# Substitutions in a nanobody against a clostridial copper chaperone

Our target is a copper chaperone from Clostridia, or possibly one domain of it: MKISIKINNLNKSTDVTTIRNILTNEEGIVACEISKAKKEVQIVYDNLTISSEDIINLIEMAGYMIES

Our binder starts as this nanobody, numbered sequentially along the chain: QVQLQESGGGLVQAGGSLRLSCAASGRTSGIYARGWYRQAPGKEREFVATIFINGITHYADSVKGRFTISRDNAKNTVYLQMNSLKPEDTAVYYCAALVRFRSGSSGRPVYTGYWGQGTQVTVSS

In silico complex, binder last:
């Protein structure tokens, strides 16, 4: 499964590092690509192991604002 | 399943310091992250700081350099050290937790959020 998430406050390279670290420590995340320029995270994940809602919850807990 | 109790709020003069505490009880072994949010009257709740189980921290730009989140895992408690306080920091501060719950050893993890009841911080000029 693949999801693309837009994040309003993805502004700094430290945001990229923070989001990457949160996601790469999770079971079921296969790959993530983070673009500061596009304010976008593209995530390949195993939906039998982790849901898109869980991925959203992780990112939001770190204070990031996700566009619907 | 998880209860969060904030303490340490109060009245302080601008430029002063406070340390907030958030004690967790109940099924705390699943706590994946804890953080602080705040809400001033007539405003939306805003993010302040988060600490994850692996030690990663993140701060709102408005508090970076002034506030420090930390934890004591033996006490199931997180702290917010607030220095150089400004009147704009006046708000009710809420502790939040993201709890990772797994149904059995082969079950998919589910992440659930919990909130404390809040503690008032008032910064006078």
């Amino acid at each position: 499964m693949k999801i693309s998430i837009k994040i309003n406050n993805l502004n700094k390279s430290t945001d990229v590092t923070t989001i990457r670290n949160i996601l790469t420590n999770e079971e079921g995340i296969v790959a993530c690509e983070i673009s500061k320029a596009k304010k976008e995270v593209q995530i390949v994940y195993d939906n039998l192991t982790i849901s898109s809602e869980d991925i959203i919850n992780l990112i939001e807990m770190a204070g990031y604002m996700i566009e619907s | 399943q998880v209860q969060l109790q904030e303490s340490g709020g109060g009245l302080v003069q601008a430029g002063g310091s406070l340390r907030l505490s958030c004690a967790a009880s109940g099924r705390t072994s699943g706590i994946y992250a804890r953080g602080w949010y705040r809400q001033a009257p007539g405003k939306e709740r805003e993010f302040v700081a988060t600490i994850f189980i692996n030690g990663i921290t993140h701060y709102a730009d408005s508090v970076k350099g002034r506030f420090t989140i930390s934890r004591d895992n033996a006490k199931n408690t997180v702290y917010l050290q607030m220095n150089s306080l400004k009147p704009e920091d006046t708000a009710v501060y809420y502790c939040a937790a993201l709890v990772r719950f797994r149904s059995g050893s082969s079950g998919r993890p589910v992440y659930t959020g919990y909130w404390g009841q809040g503690t008032q911080v008032t910064v006078s000029s």

Every structure and outcome we discuss is predicted by a model, and none has been measured.

## Step 1: A97V/L98A

We begin with A97V/L98A in CDR3, and the pair is predicted to be damaging. In the starting binder, L98 rests against the target's N57, L58 and M61, while A97 only grazes M61. After the change, the model cannot place the binder reliably. Trimming leucine to alanine plausibly removes useful hydrophobic packing, but the larger valine next door may share the blame. The starting design remains our incumbent, the best so far.

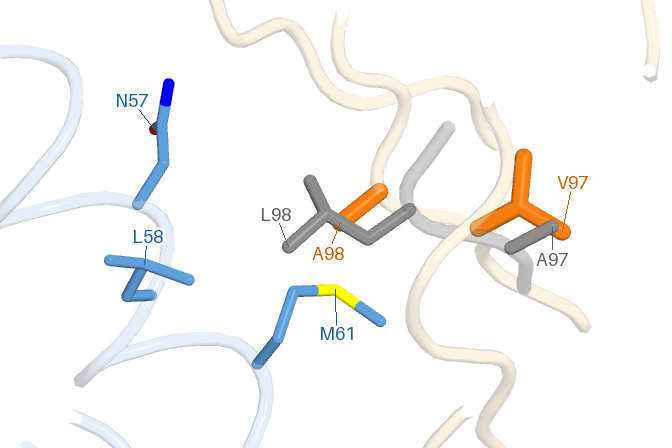
A97V/L98A beside target N57, L58 and M61, with old side chains gray, new ones orange and target residues blue. Throughout, dashed lines are the polar contacts of just the one model drawn; only those that persist from model to model count as bonds in the text.

## Step 2: R102K

R102K, also in CDR3, is predicted to be tolerated, with essentially no change in standing. The arginine forms a salt bridge with target E27, whereas the lysine keeps the charge but finds no lasting partner. We can infer that this particular bridge contributes little here. With nothing gained, the incumbent keeps R102.

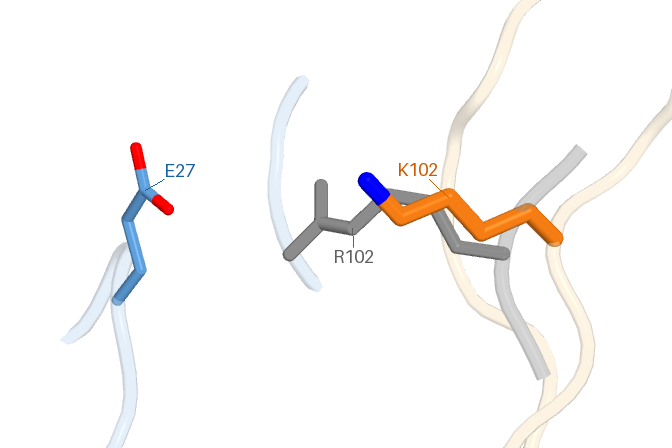
R102K and the target's E27.

## Step 3: R34P/A97K

With R34P in CDR1 and A97K in CDR3, we get a variant that is inferior by the score. Both original residues make only glancing contact with target M61, yet the variant has no dependable binding arrangement. Proline may disturb the backbone supporting the binding face, or lysine may bring charge into a cramped spot. We cannot separate the two, and we keep neither.

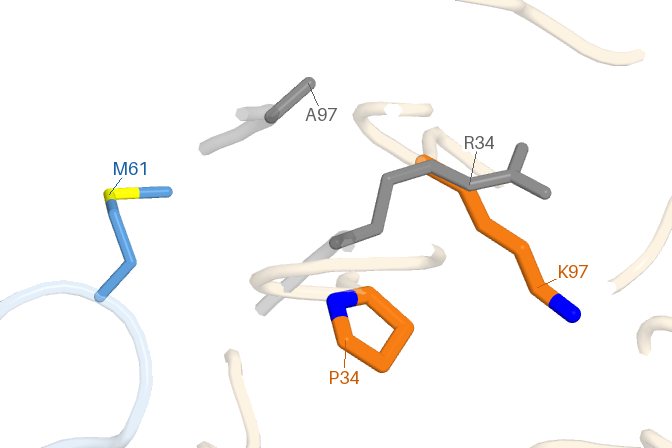
R34P/A97K near target M61.

## Step 4: I56N/H58W

Moving to CDR2, I56N/H58W is expected to give a weaker binder. The incumbent's I56 lies against target N21. Its H58 touches target A62 and Y64, hydrogen bonding to the A62 backbone and to Y64. The variant's placement is too uncertain for us to read new contacts. Tryptophan may be too bulky here, although the more polar residue at binder position 56 could also matter. The incumbent stands.

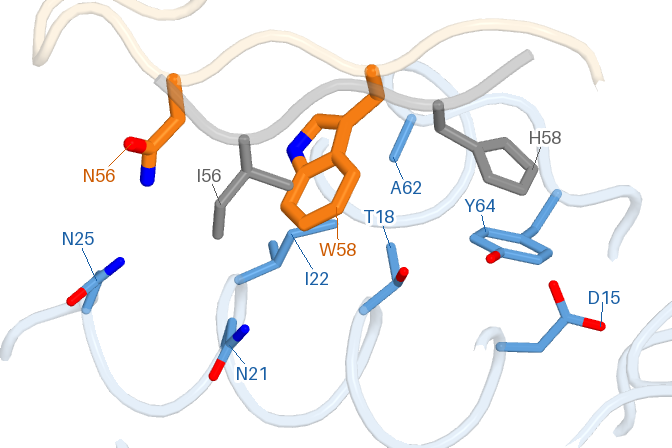
I56N/H58W among target residues including T18, N21, A62 and Y64.

## Step 5: Y32F

Y32F, in CDR1, comes out about level by the score. Removing the hydroxyl removes a hydrogen bond to target E26, but the ring still sits against target E26 and L58. Elsewhere, binder F52 loses contact with target M61. The hydroxyl therefore looks dispensable in this setting, though its removal brings no advantage, and we stay with tyrosine.

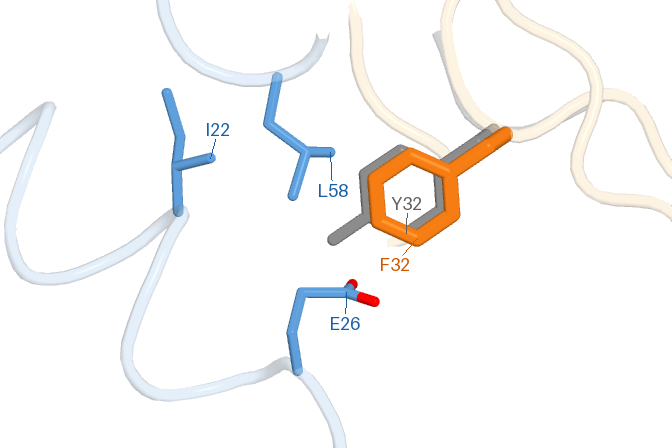
Y32F alongside target I22, E26 and L58.

## Step 6: F52L

The CDR2 substitution F52L is predicted to be damaging. Phenylalanine spans a hydrophobic patch made of the target's I22, M61 and A62. With leucine, the model finds no convincing way to seat the binder. Leucine is hydrophobic too, so the patch probably needs the reach and flat face of a ring. We retain F52.

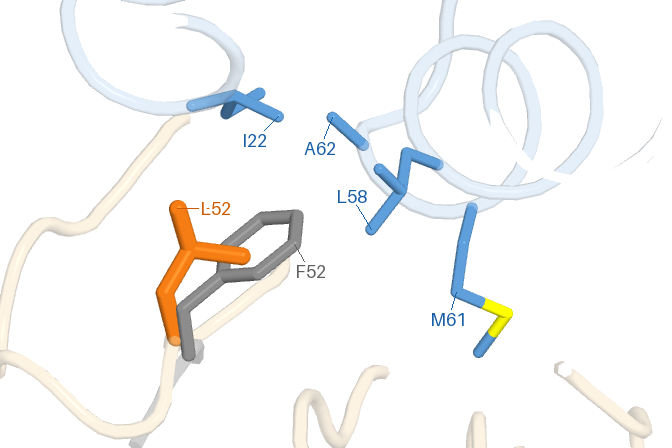
F52L facing target I22, L58, M61 and A62.

## Step 7: P109I

Back in CDR3, P109I is superior by the score. Proline only brushes target T49 and D54, while isoleucine makes a main-chain hydrogen bond with the backbone of T49. Remember that proline has no amide hydrogen to donate, so the benefit may come from the backbone itself. Contacts also shift elsewhere: binder Y111 settles against target E26 as binder Y32 lets go of it, and binder F52 loses target M61. This variant becomes the incumbent.

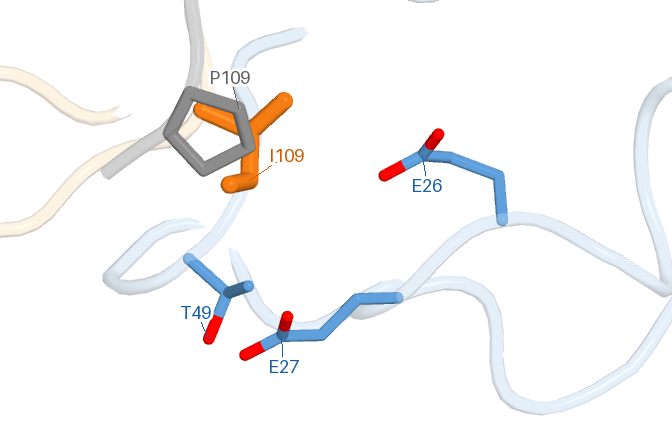
P109I with target E26, E27 and T49.

## Step 8: L98V

L98V, in CDR3, is expected to give a much weaker binder. Leucine reaches the target's N57, L58 and M61, and with valine no trustworthy complex emerges. This time the substitution stands alone, so we can assign the effect to position 98. Valine is shorter and branches closer to the backbone, which probably keeps it from filling the same space. Leucine stays.

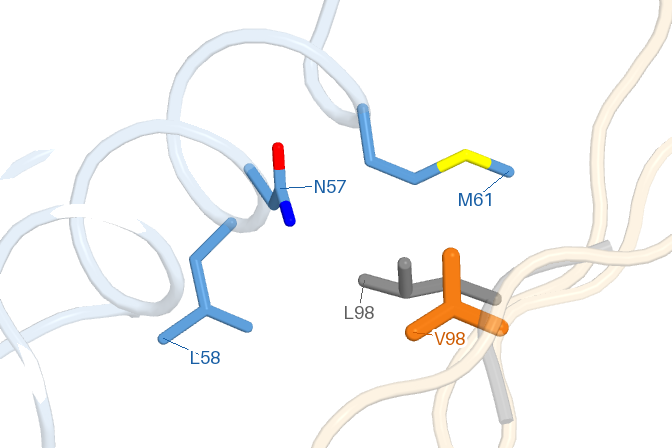
L98V opposite target N57, L58 and M61.

## Step 9: I109H

Next is I109H in CDR3, which is inferior by the score. Histidine preserves the backbone hydrogen bond with target T49 and adds a hydrogen bond to target E27. Binder Y32 even recovers its bond to target E26. So the contacts do not explain the loss. Perhaps isoleucine better supports an extended backbone, or the new polar bonds fail to repay the cost of shedding water. We keep I109.

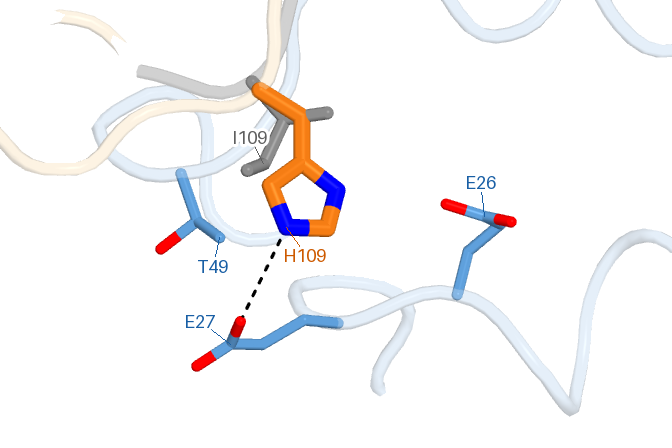
I109H next to target E26, E27 and T49.

## Step 10: T50Y/F52M

The CDR2 pair T50Y/F52M is predicted to be damaging. Tyrosine at 50 contacts target M61 and A62 but gives up threonine's hydrogen bond to the M61 backbone. Methionine at 52 keeps target I22 and loses A62. Further away, binder A33, Y37 and L98 lose contacts with target M61, E60 and N57, respectively. That pattern suggests the whole face fits less snugly, and the incumbent is unchanged.

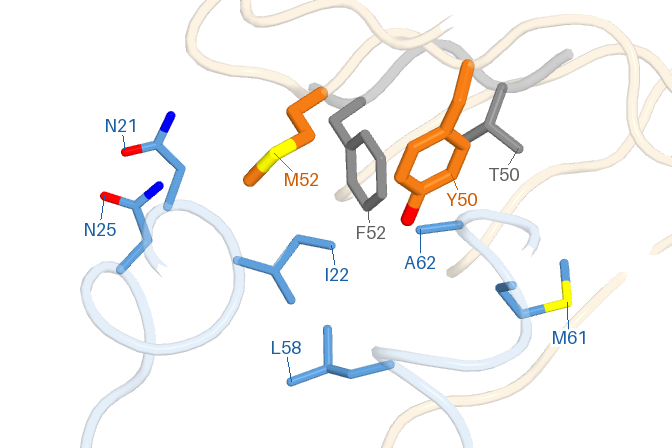
T50Y/F52M with target residues including I22, M61 and A62.

## Step 11: R100K/I109R

R100K/I109R, both in CDR3, yields what is expected to be a weaker binder. Binder R100 forms salt bridges with target E26 and E27, while lysine reaches only E26. The new R109 keeps the backbone bond to target T49 and pairs with E27, but binder R102 loses its own bridge there. Binder Y32 regains its E26 contacts as Y111 stops leaning on that residue. The extra positive charge seems mostly to reshuffle partners. Neither substitution goes forward.

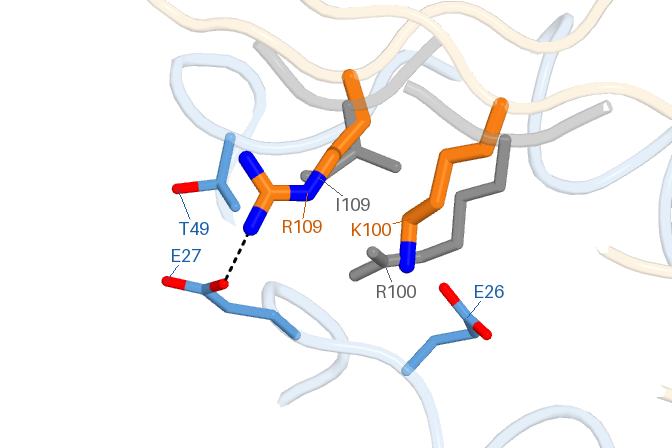
R100K/I109R around target E26, E27 and T49.

## Step 12: I56V/H58N

In CDR2, I56V/H58N is far superior by the score. Position 56 skims the target both before and after. Asparagine at 58 keeps histidine's hydrogen bonds to the target's A62 backbone and Y64, while shedding its packing against T18 and Y64. Binder F52 regains target M61, binder T50 shifts its packing from M61 to A62, and framework Y37 loses a bond to the M61 backbone.

Smaller side chains may let this loop sit more comfortably, which would fit the tryptophan result in step 4. We cannot credit either substitution alone, and both enter the new incumbent.

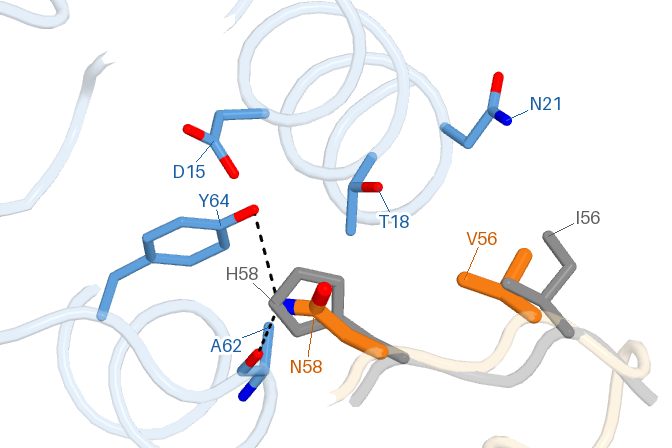
I56V/H58N beside target D15, T18, N21, A62 and Y64.

## Step 13: T50N

T50N, in the same loop, is predicted to be severely damaging. Threonine hydrogen bonds to the backbone of target M61 and nestles against A62. Asparagine can also form hydrogen bonds, but with it the model no longer settles on a binding position. The site probably needs threonine's compact combination of hydroxyl and methyl, so the incumbent holds.

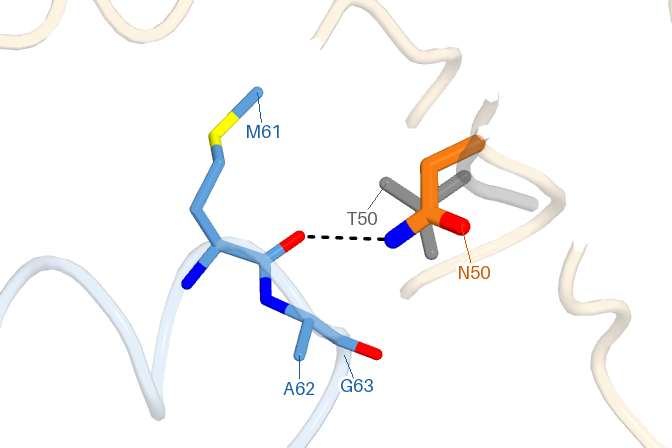
T50N near target M61, A62 and G63.

## Step 14: A96Y/L98I

A96Y/L98I, in CDR3, is far inferior by the score. Where alanine hardly reaches target M61, tyrosine presses against it and bonds to its backbone. Isoleucine at 98, however, keeps only M61, losing target N57 and L58. Binder A33 and F52 also lose M61, and binder T50 loses target A62. Crowding at 96 or altered branching at 98 could be displacing these neighbors. We discard both.

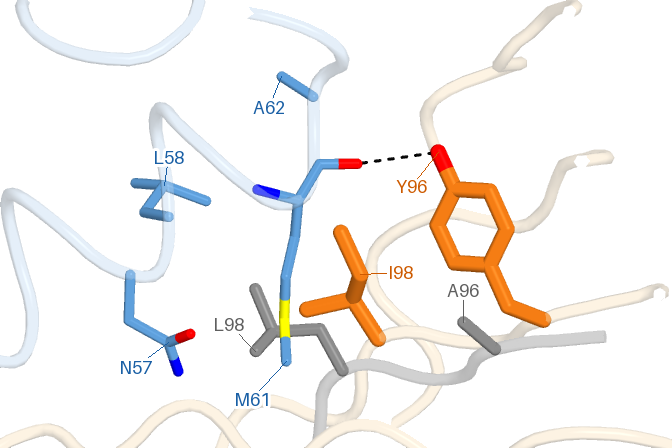
A96Y/L98I against target N57, L58, M61 and A62.

## Step 15: A96M/R102W

The CDR3 variant A96M/R102W is expected to be a much weaker binder. Methionine makes fuller contact with target M61 than alanine does, while tryptophan forfeits the salt bridge to target E27 and finds no stable replacement. Binder I109 gains contact with E27, and binder L98 loses target N57. Since losing that bridge is tolerated in step 2, we might suspect bulk at 96, but tryptophan could carry its own cost. The incumbent stays.

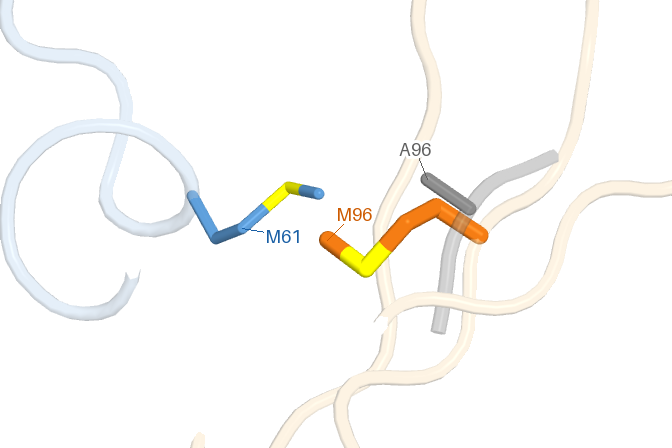
A96M and the target's M61.

## Step 16: Y111W

Further along CDR3, Y111W is predicted to be highly damaging. Both rings lie against target E26, D54 and L58. But tyrosine also hydrogen bonds to E26, and its backbone bonds to target D54 and N57. Tryptophan loses all of these bonds, although binder T50 gains packing with target M61. The larger ring probably pushes the backbone out of position, besides lacking the hydroxyl. We keep Y111.

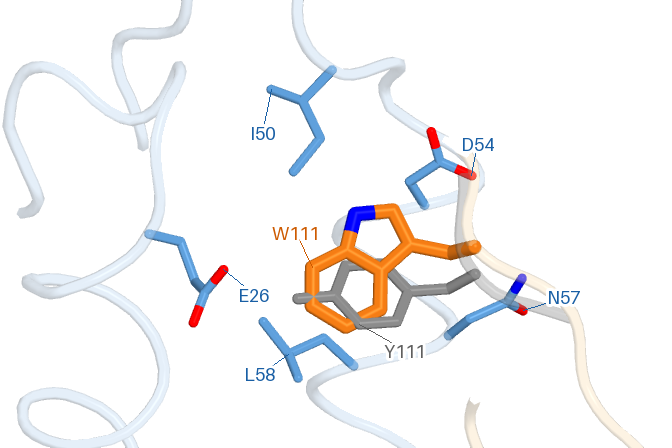
Y111W amid target E26, I50, D54, N57 and L58.

## Step 17: Y32F/T50D

Combining Y32F in CDR1 with T50D in CDR2 is far inferior by the score. In the incumbent, Y32 touches target L58, and T50 engages the target's M61 backbone and A62. The variant cannot be positioned with confidence. Because Y32F alone is tolerated in step 5, albeit in an earlier background, aspartate is the likelier cause. Its charge is costly to bury, and it cannot replace threonine as a hydrogen bond donor. Neither change is kept.

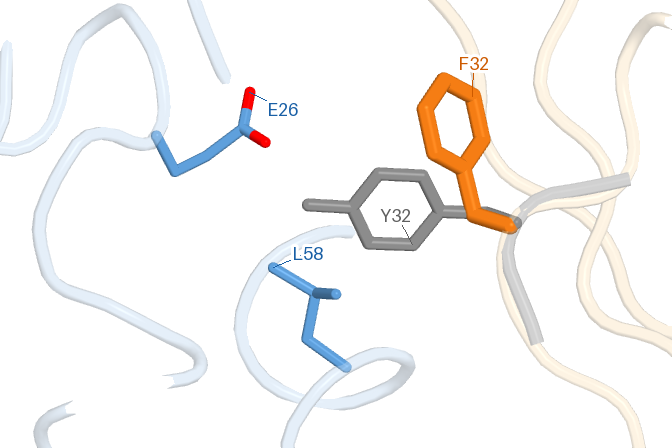
Y32F near target E26 and L58, with the variant laid onto the incumbent's pose.

## Step 18: R34M/F52Y

R34M/F52Y, spanning CDR1 and CDR2, is predicted to be advantageous. Position 34 only grazes target M61 with either residue. Tyrosine at 52 preserves the ring's contacts with target I22, M61 and A62 and adds hydrogen bonds to the target backbone at L58 and A62. Nearby, binder N54 and V56 engage target N21, binder T50 shifts its packing back to M61, and binder N58 loses its bond to target Y64.

A hydroxyl that anchors an already fitting ring is an attractive explanation, though removing the charge at 34 may help too. The incumbent takes both substitutions.

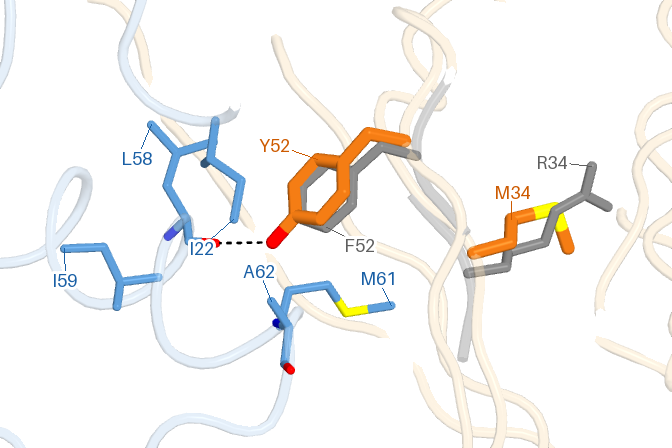
R34M/F52Y with target I22, L58, I59, M61 and A62.

## What this target wants from a binder

Our best design carries R34M/F52Y/I56V/H58N/P109I. It is far superior to the start by the score, and its interface is predicted with confidence.

Here is its sequence: QVQLQESGGGLVQAGGSLRLSCAASGRTSGIYAMGWYRQAPGKEREFVATIYINGVTNYADSVKGRFTISRDNAKNTVYLQMNSLKPEDTAVYYCAALVRFRSGSSGRIVYTGYWGQGTQVTVSS

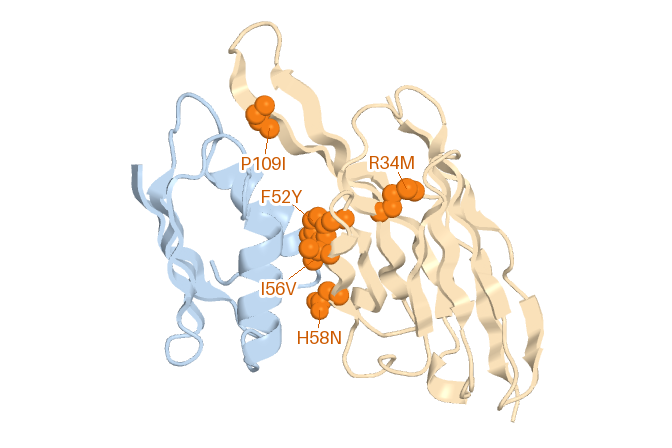
The whole final complex, with the target pale blue, the binder pale orange and side chains that differ from the start as orange spheres.

The predictions favor a close hydrophobic fit around the target's L58, M61 and A62. On the binder, that means leucine at 98, threonine at 50 and an aromatic ring at 52, with small alanines at 33 and 96. Tyrosine at 52 is favored together with methionine at 34, as is the compact pairing of V56 and N58.

They also favor hydrogen bonds involving backbone atoms. Binder T50, Y52 and N58 reach the target's main chain, I109 pairs with the backbone of target T49, and Y111 holds target D54 and N57 through its own backbone while its side chain meets E26. Binder R100 and R102 complement the acidic target E27, though the R102 bridge, like the binder's Y32 hydroxyl, appears dispensable.

The predictions argue against shortening binder L98, removing the ring at 52, enlarging the ring at 111 or replacing T50. Less certainly, since the evidence comes from paired substitutions, they disfavor bulk at 58, 96 and 97 and proline at 34. Above all, they discourage adding a contact at the expense of the fit around the target's M61.